# Nanobody design against an HPt domain-containing protein

The target was an HPt domain-containing protein from a Syntrophobacteraceae bacterium.

Target sequence: MERVEGDRELLRELLHLYFQEYPKLLAGISLAIDSRQADHVERLAHSLKSALLNLSAKPAADAAYHVERLGRDSKFQEAAASLTLLKKQLEVLHNAMVQHLKTSLP

Starting nanobody, numbered sequentially rather than by an antibody scheme: QVQLVESGGGLVQPGGSLRLSCVASGFTEDDLLANWFRQAPGKEREFVAGVILVLGRTYYADSVKGRFTVSRDDAKNTVYLQMNSLKPEDTGVYYCKRDYLYTPEDLWGQGTQVTVSS

Modelled complex:
């Protein structure tokens, strides 16, 4: 691996920030769907997609994009179903990241 | 298993007030969102009010803004809906919906009846 010690610490800090922020984004998306705020669904799902792309989590990012598009089109019932699938992917991703941090510690 | 129980409904006159409660049973450490919905006879459930619990951000349907307030008591694992200046149009069954981190399905209570009539 070409990374220096600073790169490992930077990744750890980025994961910590993500762990603090994504539950807030997820809750916001769910509220926006329930309250039929199409532009909020689109904007919040876009933000989650961007965070996931920064972590190279493409399958989860694609799921977030699907929610973003459904929100733009005001398809709230479909967005709710898509959100359920996204939650499952985010749980899998979360557990993988936690396990990675455990096994990479000195 | 987490279960939601709504209470506090009843019969009131126009202009009156009611306070609804939604109690979650079971362990609910990652409570993300609490929403209230209502359903009048012959109509679909409609959103009334909600709160993103970690942010304290609330949202209200236009028809209830300024009259209804959502609040929470974390020690009792309870979310409230304070309903003031009640109108006949507020009549219906009120449902609590909770969203938890990684819970795949929506969690709903059984509902509590609110009737506003002279």
């Amino acid at each position: 691996m070409e990374r220096v010690e600073g790169d490992r610490e930077l990744l750890r800090e980025l994961l910590h920030l993500y762990f603090q922020e994504y539950p807030k984004l997820l809750a916001g998306i769910s509220l926006a769907i329930d309250s039929r705020q199409a532009d909020h669904v689109e904007r919040l799902a876009h933000s989650l997609k961007s965070a996931l792309l920064n972590l190279s989590a493409k399958p989860a990012a694609d799921a977030a994009y699907h929610v973003e598009r459904l929100g733009r089109d005001s398809k709230f019932q479909e967005a709710a179903a898509s959100l359920t699938l996204l939650k499952k992917q985010l749980e899998v991703l979360h557990n993988a990241m936690v396990q990675h941090l455990k096994t990479s510690l000195p | 298993q987490v279960q939601l129980v709504e209470s506090g409904g009843g019969l009131v006159q126009p202009g009156g007030s009611l306070r609804l409660s939604c109690v979650a049973s079971g362990f609910t450490e990652d409570d993300l969102l609490a929403n209230w919905f209502r359903q009048a006879p012959g109509k679909e459930r409609e959103f009334v009010a909600g709160v993103i619990l970690v942010l304290g951000r609330t949202y209200y349907a236009d028809s209830v803004k300024g009259r209804f307030t959502v609040s929470r008591d974390d020690a009792k694992n309870t979310v409230y809906l304070q309903m003031n200046s009640l109108k006949p149009e507020d009549t219906g069954v009120y449902y609590c919906k909770r969203d938890y981190l990684y819970t795949p399905e929506d969690l709903w209570g059984q509902g509590t009846q609110v009737t506003v009539s002279s």

All structures and binding outcomes here were computed, not measured.

## The contacts around target S30 and D34

Round 1 tested N35R in the binder's CDR1, which appeared to impair predicted binding severely. In the starting design, binder N35 made a hydrogen bond to target D34, while the variant could not be placed on the target with confidence. An arginine facing an aspartate can look attractive, but D34 already formed a salt bridge with binder K97 and lay against binder F37 and F47. A long, charged side chain probably had too little room among these neighbours. The starting design remained the current lead.

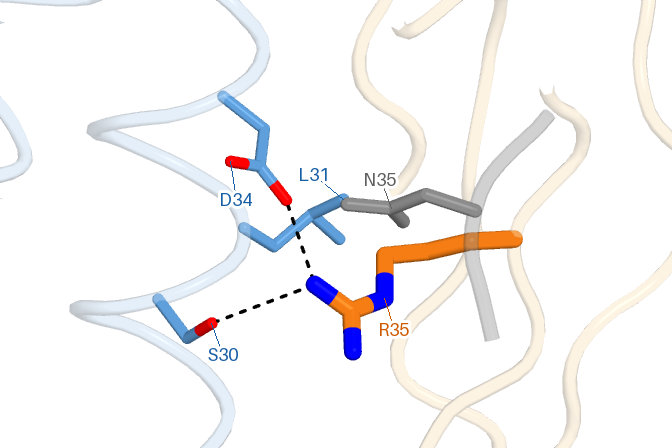
N35R beside target S30, L31 and D34, with the old side chain in gray, the new one in orange and target residues in blue. These views use one predicted model apiece and draw its polar contacts as dashes; the text follows the consensus of the predictions, so the two can differ.

Round 2 put D99P into CDR3, and the binder was predicted to bind less well. Binder D99 had been hydrogen-bonded to target S30, and the proline variant yielded no reliable pose. Proline cannot make that side-chain bond, and its ring also restricts the backbone, so it may have disturbed the shape of the loop. The change was dropped.

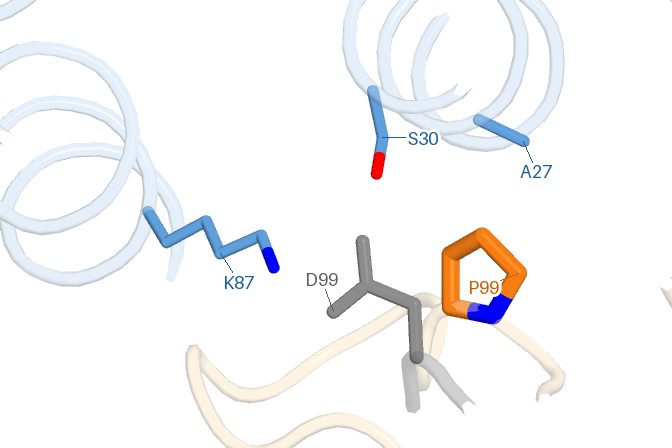
D99P shown with target A27, S30 and K87.

In round 3, the CDR3 change T103R left predicted engagement comparable to that of the current lead. Both threonine and arginine at this binder position formed a hydrogen bond to target K87 through the backbone. Such a bond can survive a very different side chain, and the arginine found no new partner. T103 was kept.

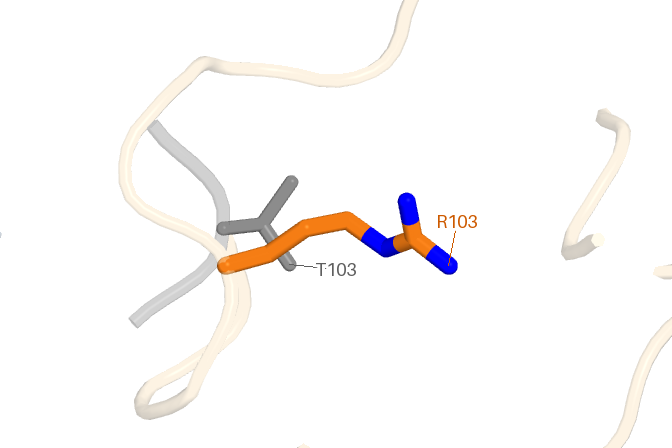
T103R, with no target residue near enough to be drawn.

Round 4 combined L33Y/L55M, in CDR1 and CDR2, and the pair appeared to weaken binding in the model. Binder L33 had rested against target S30 and L31, and binder L55 against target K24. The variant's placement was uncertain, leaving no new contacts to read. Tyrosine may have been too bulky against the target helix, but its effect could not be separated from that of the methionine. Neither change was retained.

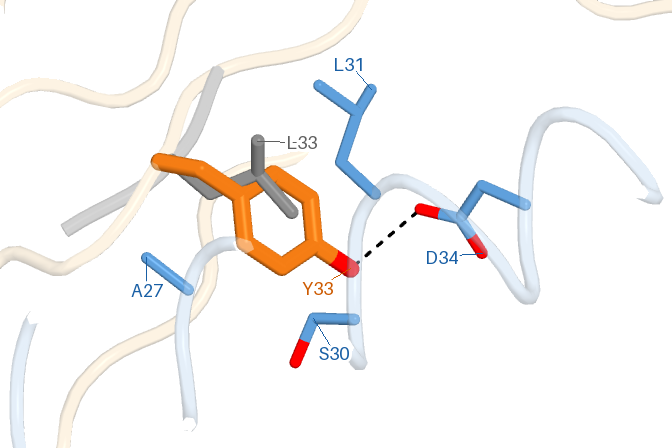
The L33Y change shown with target A27, S30, L31 and D34.

Round 5 returned to binder position 35 with N35H, and the predictions suggested a poorer binder. No trustworthy pose emerged to show whether the hydrogen bond to target D34 survived. Histidine can donate such a bond, but its ring is larger than an amide and holds its donors differently. Together with round 1, this suggested that size and geometry mattered here as well as polarity. N35 stayed.

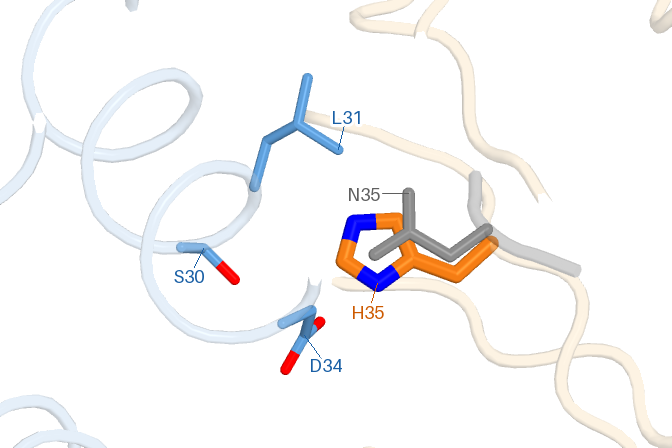
N35H shown with target S30, L31 and D34.

## The CDR loops along the target helices

In round 6, the CDR3 change Y102P sharply reduced predicted engagement. Binder Y102 had lain against target H94, whereas the proline variant had no well-defined position on the target. Proline removed the aromatic ring and constrained the backbone just before binder T103, whose main chain bonded to target K87. A distorted loop could therefore have cost more than the tyrosine's own contact. The current lead was unchanged.

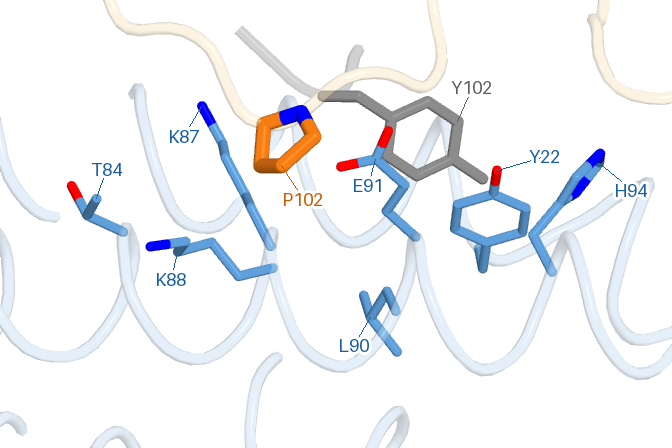
Y102P shown with target Y22, T84, K87, K88, L90, E91 and H94.

Round 7 tested V54I in CDR2, which appeared to improve predicted binding. Binder V54 had only grazed target K24, while isoleucine packed against both P23 and K24. A proline ring and the hydrocarbon stem of a lysine both offer nonpolar surface. Isoleucine keeps valine's branched shape and adds one carbon, which was apparently enough to close the gap. This variant became the current lead.

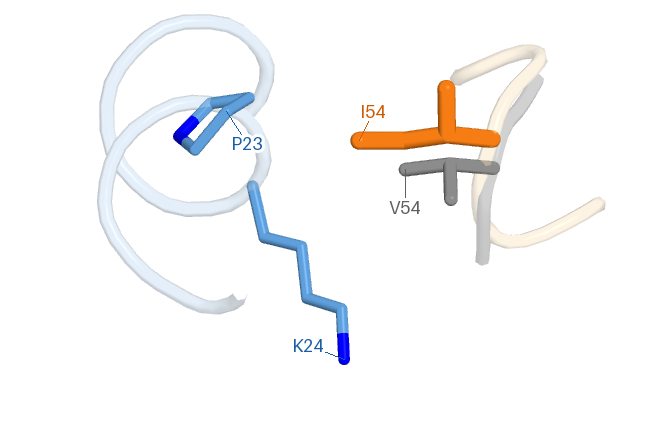
V54I shown with target P23 and K24.

Round 8 added L33M/L101I, in CDR1 and CDR3, and the binder was expected to bind far worse. In the current lead, binder L33 contacted target S30 and L31, and binder L101 contacted target Y22. The variant could not be docked convincingly. Both changes look conservative, but methionine is longer and more flexible than leucine, and isoleucine branches closer to the backbone. Either could have spoiled a close fit, and both were discarded.

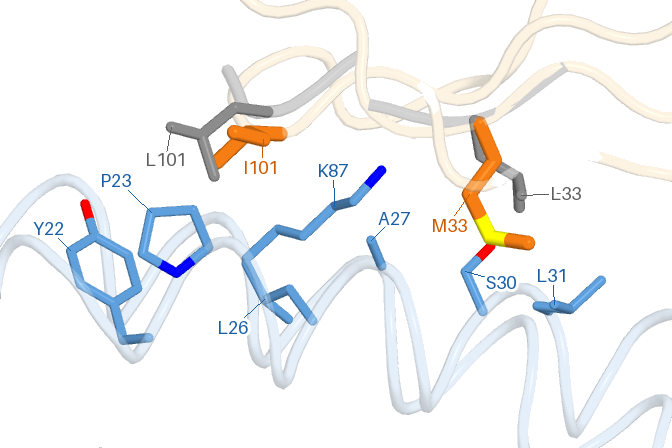
L33M/L101I laid onto the earlier design's pose, with target Y22, P23, L26, A27, S30, L31 and K87.

In round 9, L33V/Y102S raised predicted engagement above that of the current lead. Binder position 33 shifted from packing on target S30 and L31 to packing on A27 and L31, a nonpolar pair well suited to valine. At binder position 102, tyrosine had been packing on target E91 and hydrogen-bonding to H94, whereas serine scarcely reached E91. Binder Y59 also lost its contact with target L31.

The contacts did not fully explain the gain. The smaller valine may have let the binder settle more closely against the helix, but neither change was tested alone. Both were carried forward, along with V54I, in the new current lead.

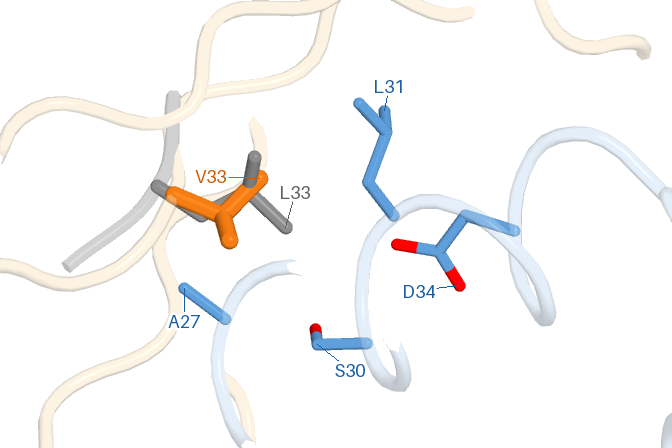
The L33V change shown with target A27, S30, L31 and D34.

Round 10 tried V33F, which appeared to damage predicted binding badly. The compact valine had fitted against target A27 and L31, and with phenylalanine the model found no dependable pose. Since both residues are hydrophobic, the likely problem was too much bulk against the helix. This agreed with the paired tyrosine and methionine variants at the same binder position, and here the change had been made alone. V33 was retained.

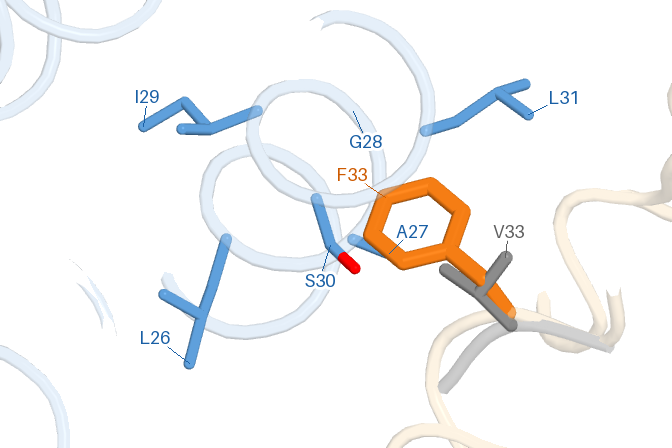
V33F laid onto the earlier design's pose, with target L26, A27, G28, I29, S30 and L31.

With Y59T in CDR2, the binder of round 11 was predicted to bind about as well as the current lead. Binder Y59 had been resting on target S35 and Q37, near the end of the helix, while threonine touched L31 instead. One patch of contact seemed to substitute for the other, suggesting that this position did not need an aromatic ring. The change was not adopted.

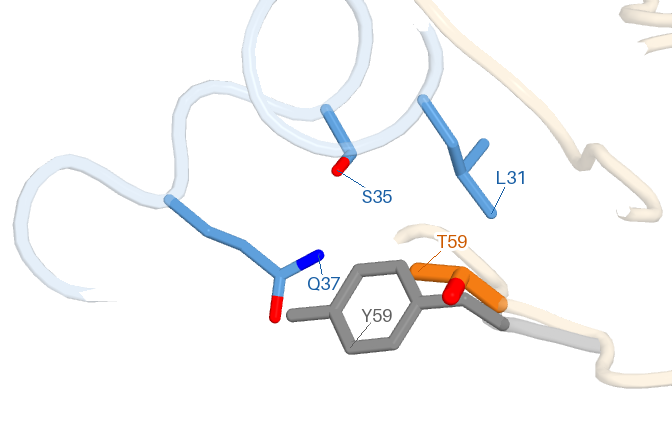
Y59T shown with target L31, S35 and Q37.

## CDR3 and its surroundings

Round 12 repeated T103R, now on a current lead carrying L33V/V54I/Y102S, and predicted engagement was again comparable. The backbone hydrogen bond to target K87 persisted, with no added contact from the arginine. The same result in two backgrounds supported the view that this binder position worked through its main chain. Threonine stayed in place.

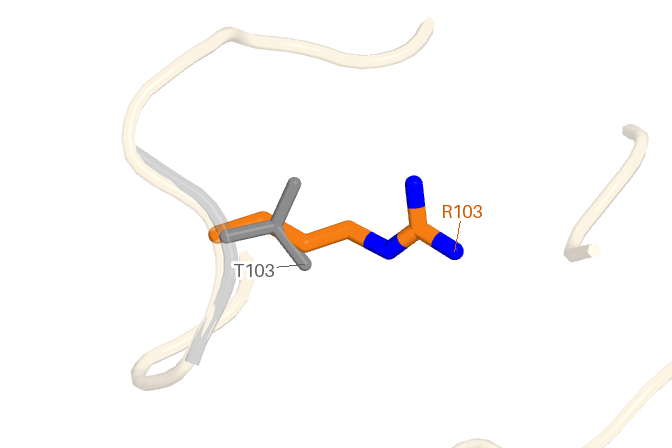
A close-up of T103R, with no target residue within drawing range.

Round 13 introduced S102F, which appeared to strengthen predicted binding. Where binder S102 had just brushed target E91, phenylalanine packed against both E91 and H94. Its ring could cover the nonpolar part of the glutamate and reach the histidine, which serine was too short to do. This single change showed that the model preferred a ring to serine here, and it made valine the likelier source of the gain in round 9. The variant became the current lead.

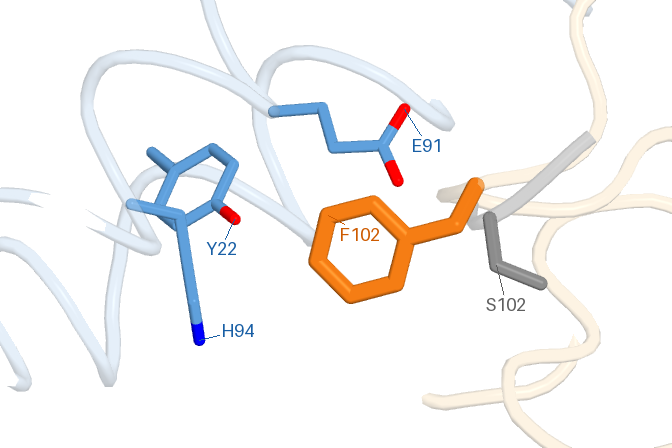
S102F shown with target Y22, E91 and H94.

Round 14 paired Y100H/F102T, both in CDR3, and the binder was expected to bind worse. Binder position 100 kept its backbone hydrogen bond to target K87. At position 102, threonine made only glancing contact with target E91 and no longer reached H94. The lost packing was the likelier cause, in keeping with round 13, although the histidine could also have contributed. Neither change was kept.

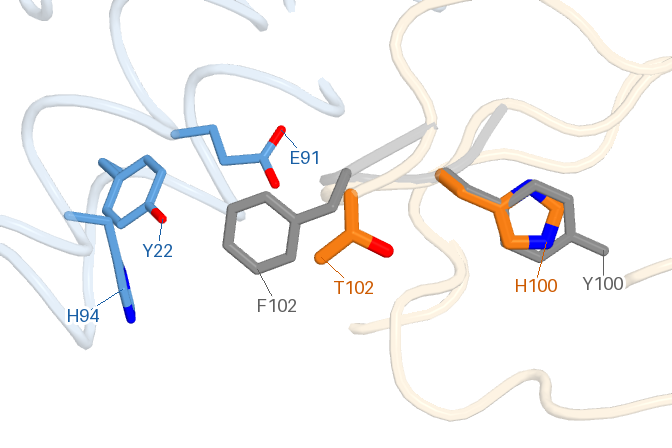
Y100H/F102T shown with target Y22, E91 and H94.

In round 15, the CDR3 change E105D left predicted engagement essentially level. Neither side chain at this binder position made a lasting contact with the target. Shortening it while preserving its charge therefore altered little at the interface, and E105 remained.

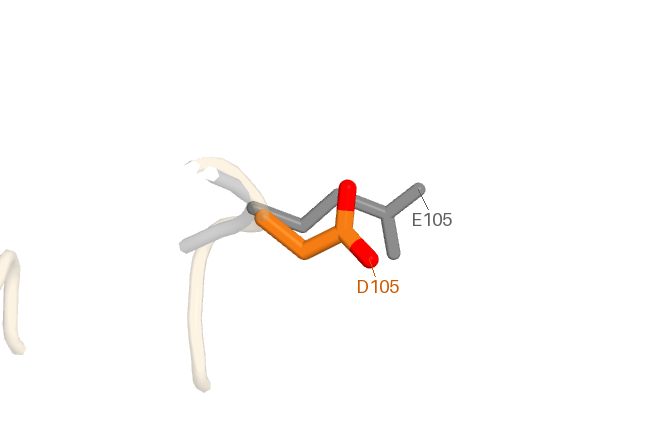
E105D, with no target residue close enough to appear.

Round 16 tested N35L/F102Y, and the pair appeared to impair predicted binding greatly. The current lead had binder N35 bonded to target D34 and binder F102 against target E91 and H94, but the variant gave no credible pose. Leucine resembles asparagine in size yet cannot hydrogen-bond to a carboxylate. Since earlier designs had accommodated tyrosine at 102, suspicion fell mainly on the leucine, though the pairing left this unproven. Both changes were dropped.

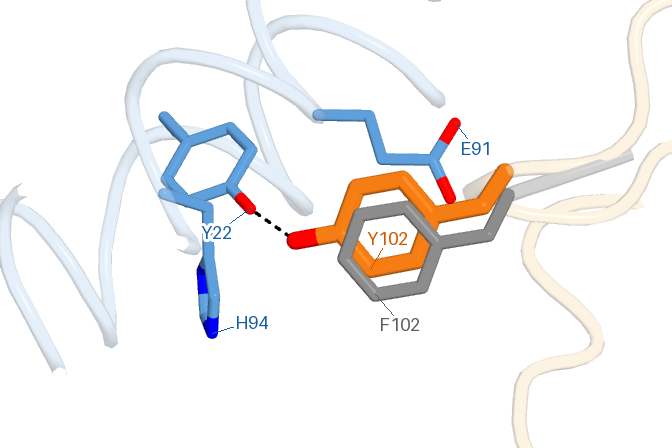
The F102Y change shown with target Y22, E91 and H94.

With Y59H/D99F in place, the binder of round 17 was predicted to bind about the same as the current lead. In CDR2, histidine at 59 touched target L31 and Q37, where tyrosine had touched S35 and Q37. Binder D99 had formed a hydrogen bond to target S30 and a salt bridge with K87, whereas phenylalanine packed against L26, S30, L83 and K87.

Elsewhere, binder L101 gained contact with target P23. Binder L32 lost its packing on target L26, binder V33 its packing on target L31, and binder P104 its backbone bond to target T84. Gains and losses seemed to cancel. Because the aspartate proved replaceable in this pair, the setback in round 2 more probably reflected proline's backbone constraint. The current lead was kept.

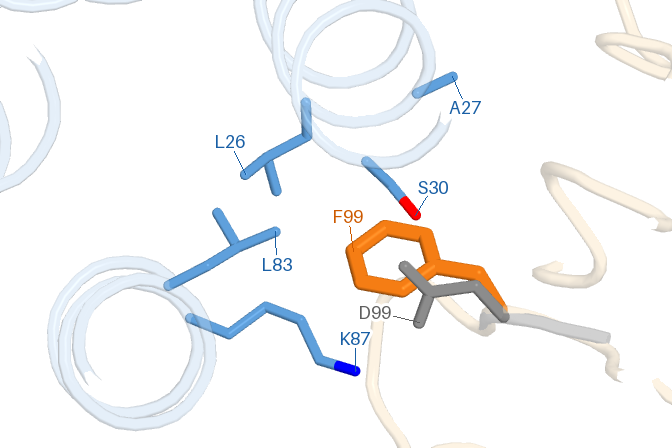
The D99F change shown with target L26, A27, S30, L83 and K87.

## The interface as a whole

The best design was the one from round 13, which differed from the start by L33V/V54I/Y102F. It was predicted to bind far better than the starting nanobody, and its interface was modelled with confidence.

Final sequence: QVQLVESGGGLVQPGGSLRLSCVASGFTEDDLVANWFRQAPGKEREFVAGVILILGRTYYADSVKGRFTVSRDDAKNTVYLQMNSLKPEDTGVYYCKRDYLFTPEDLWGQGTQVTVSS

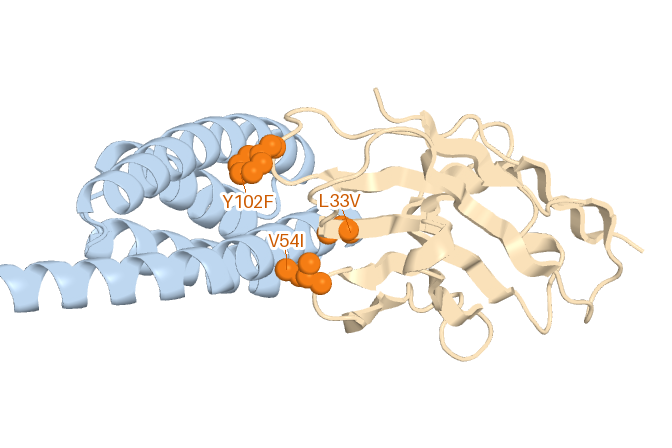
The whole final complex, with the target in pale blue, the binder in pale orange and the side chains that differ from the start as orange spheres.

The predictions favored closely fitted nonpolar side chains along the target surface from Y22 to L31. Binder position 33 did best with a small residue, valine, against target A27 and L31, while position 54 benefited from the longer isoleucine against target P23 and K24. Binder L32, I52, L55 and L101 completed this packing. Across on target E91 and H94, the preferred partner was an aromatic ring at binder position 102, with phenylalanine in the best design.

Target D34 was the polar centre of the modelled interface, held by a hydrogen bond from binder N35 and a salt bridge from binder K97, with framework F37 and F47 alongside. Every variant lacking N35 fared worse, so the predictions favored keeping this small amide. CDR3 added backbone bonds from Y100 and T103 to target K87, and from P104 to target T84. Binder positions 59, 103 and 105 tolerated the changes tried, and position 99 accepted either a polar aspartate or, alongside Y59H, a packing phenylalanine.

The predictions argued against bulk at binder position 33, larger or nonpolar replacements for N35, and proline at 99 or 102. They favored filling the gaps at 54 and 102 while preserving the contacts to target D34 and the shape of CDR3.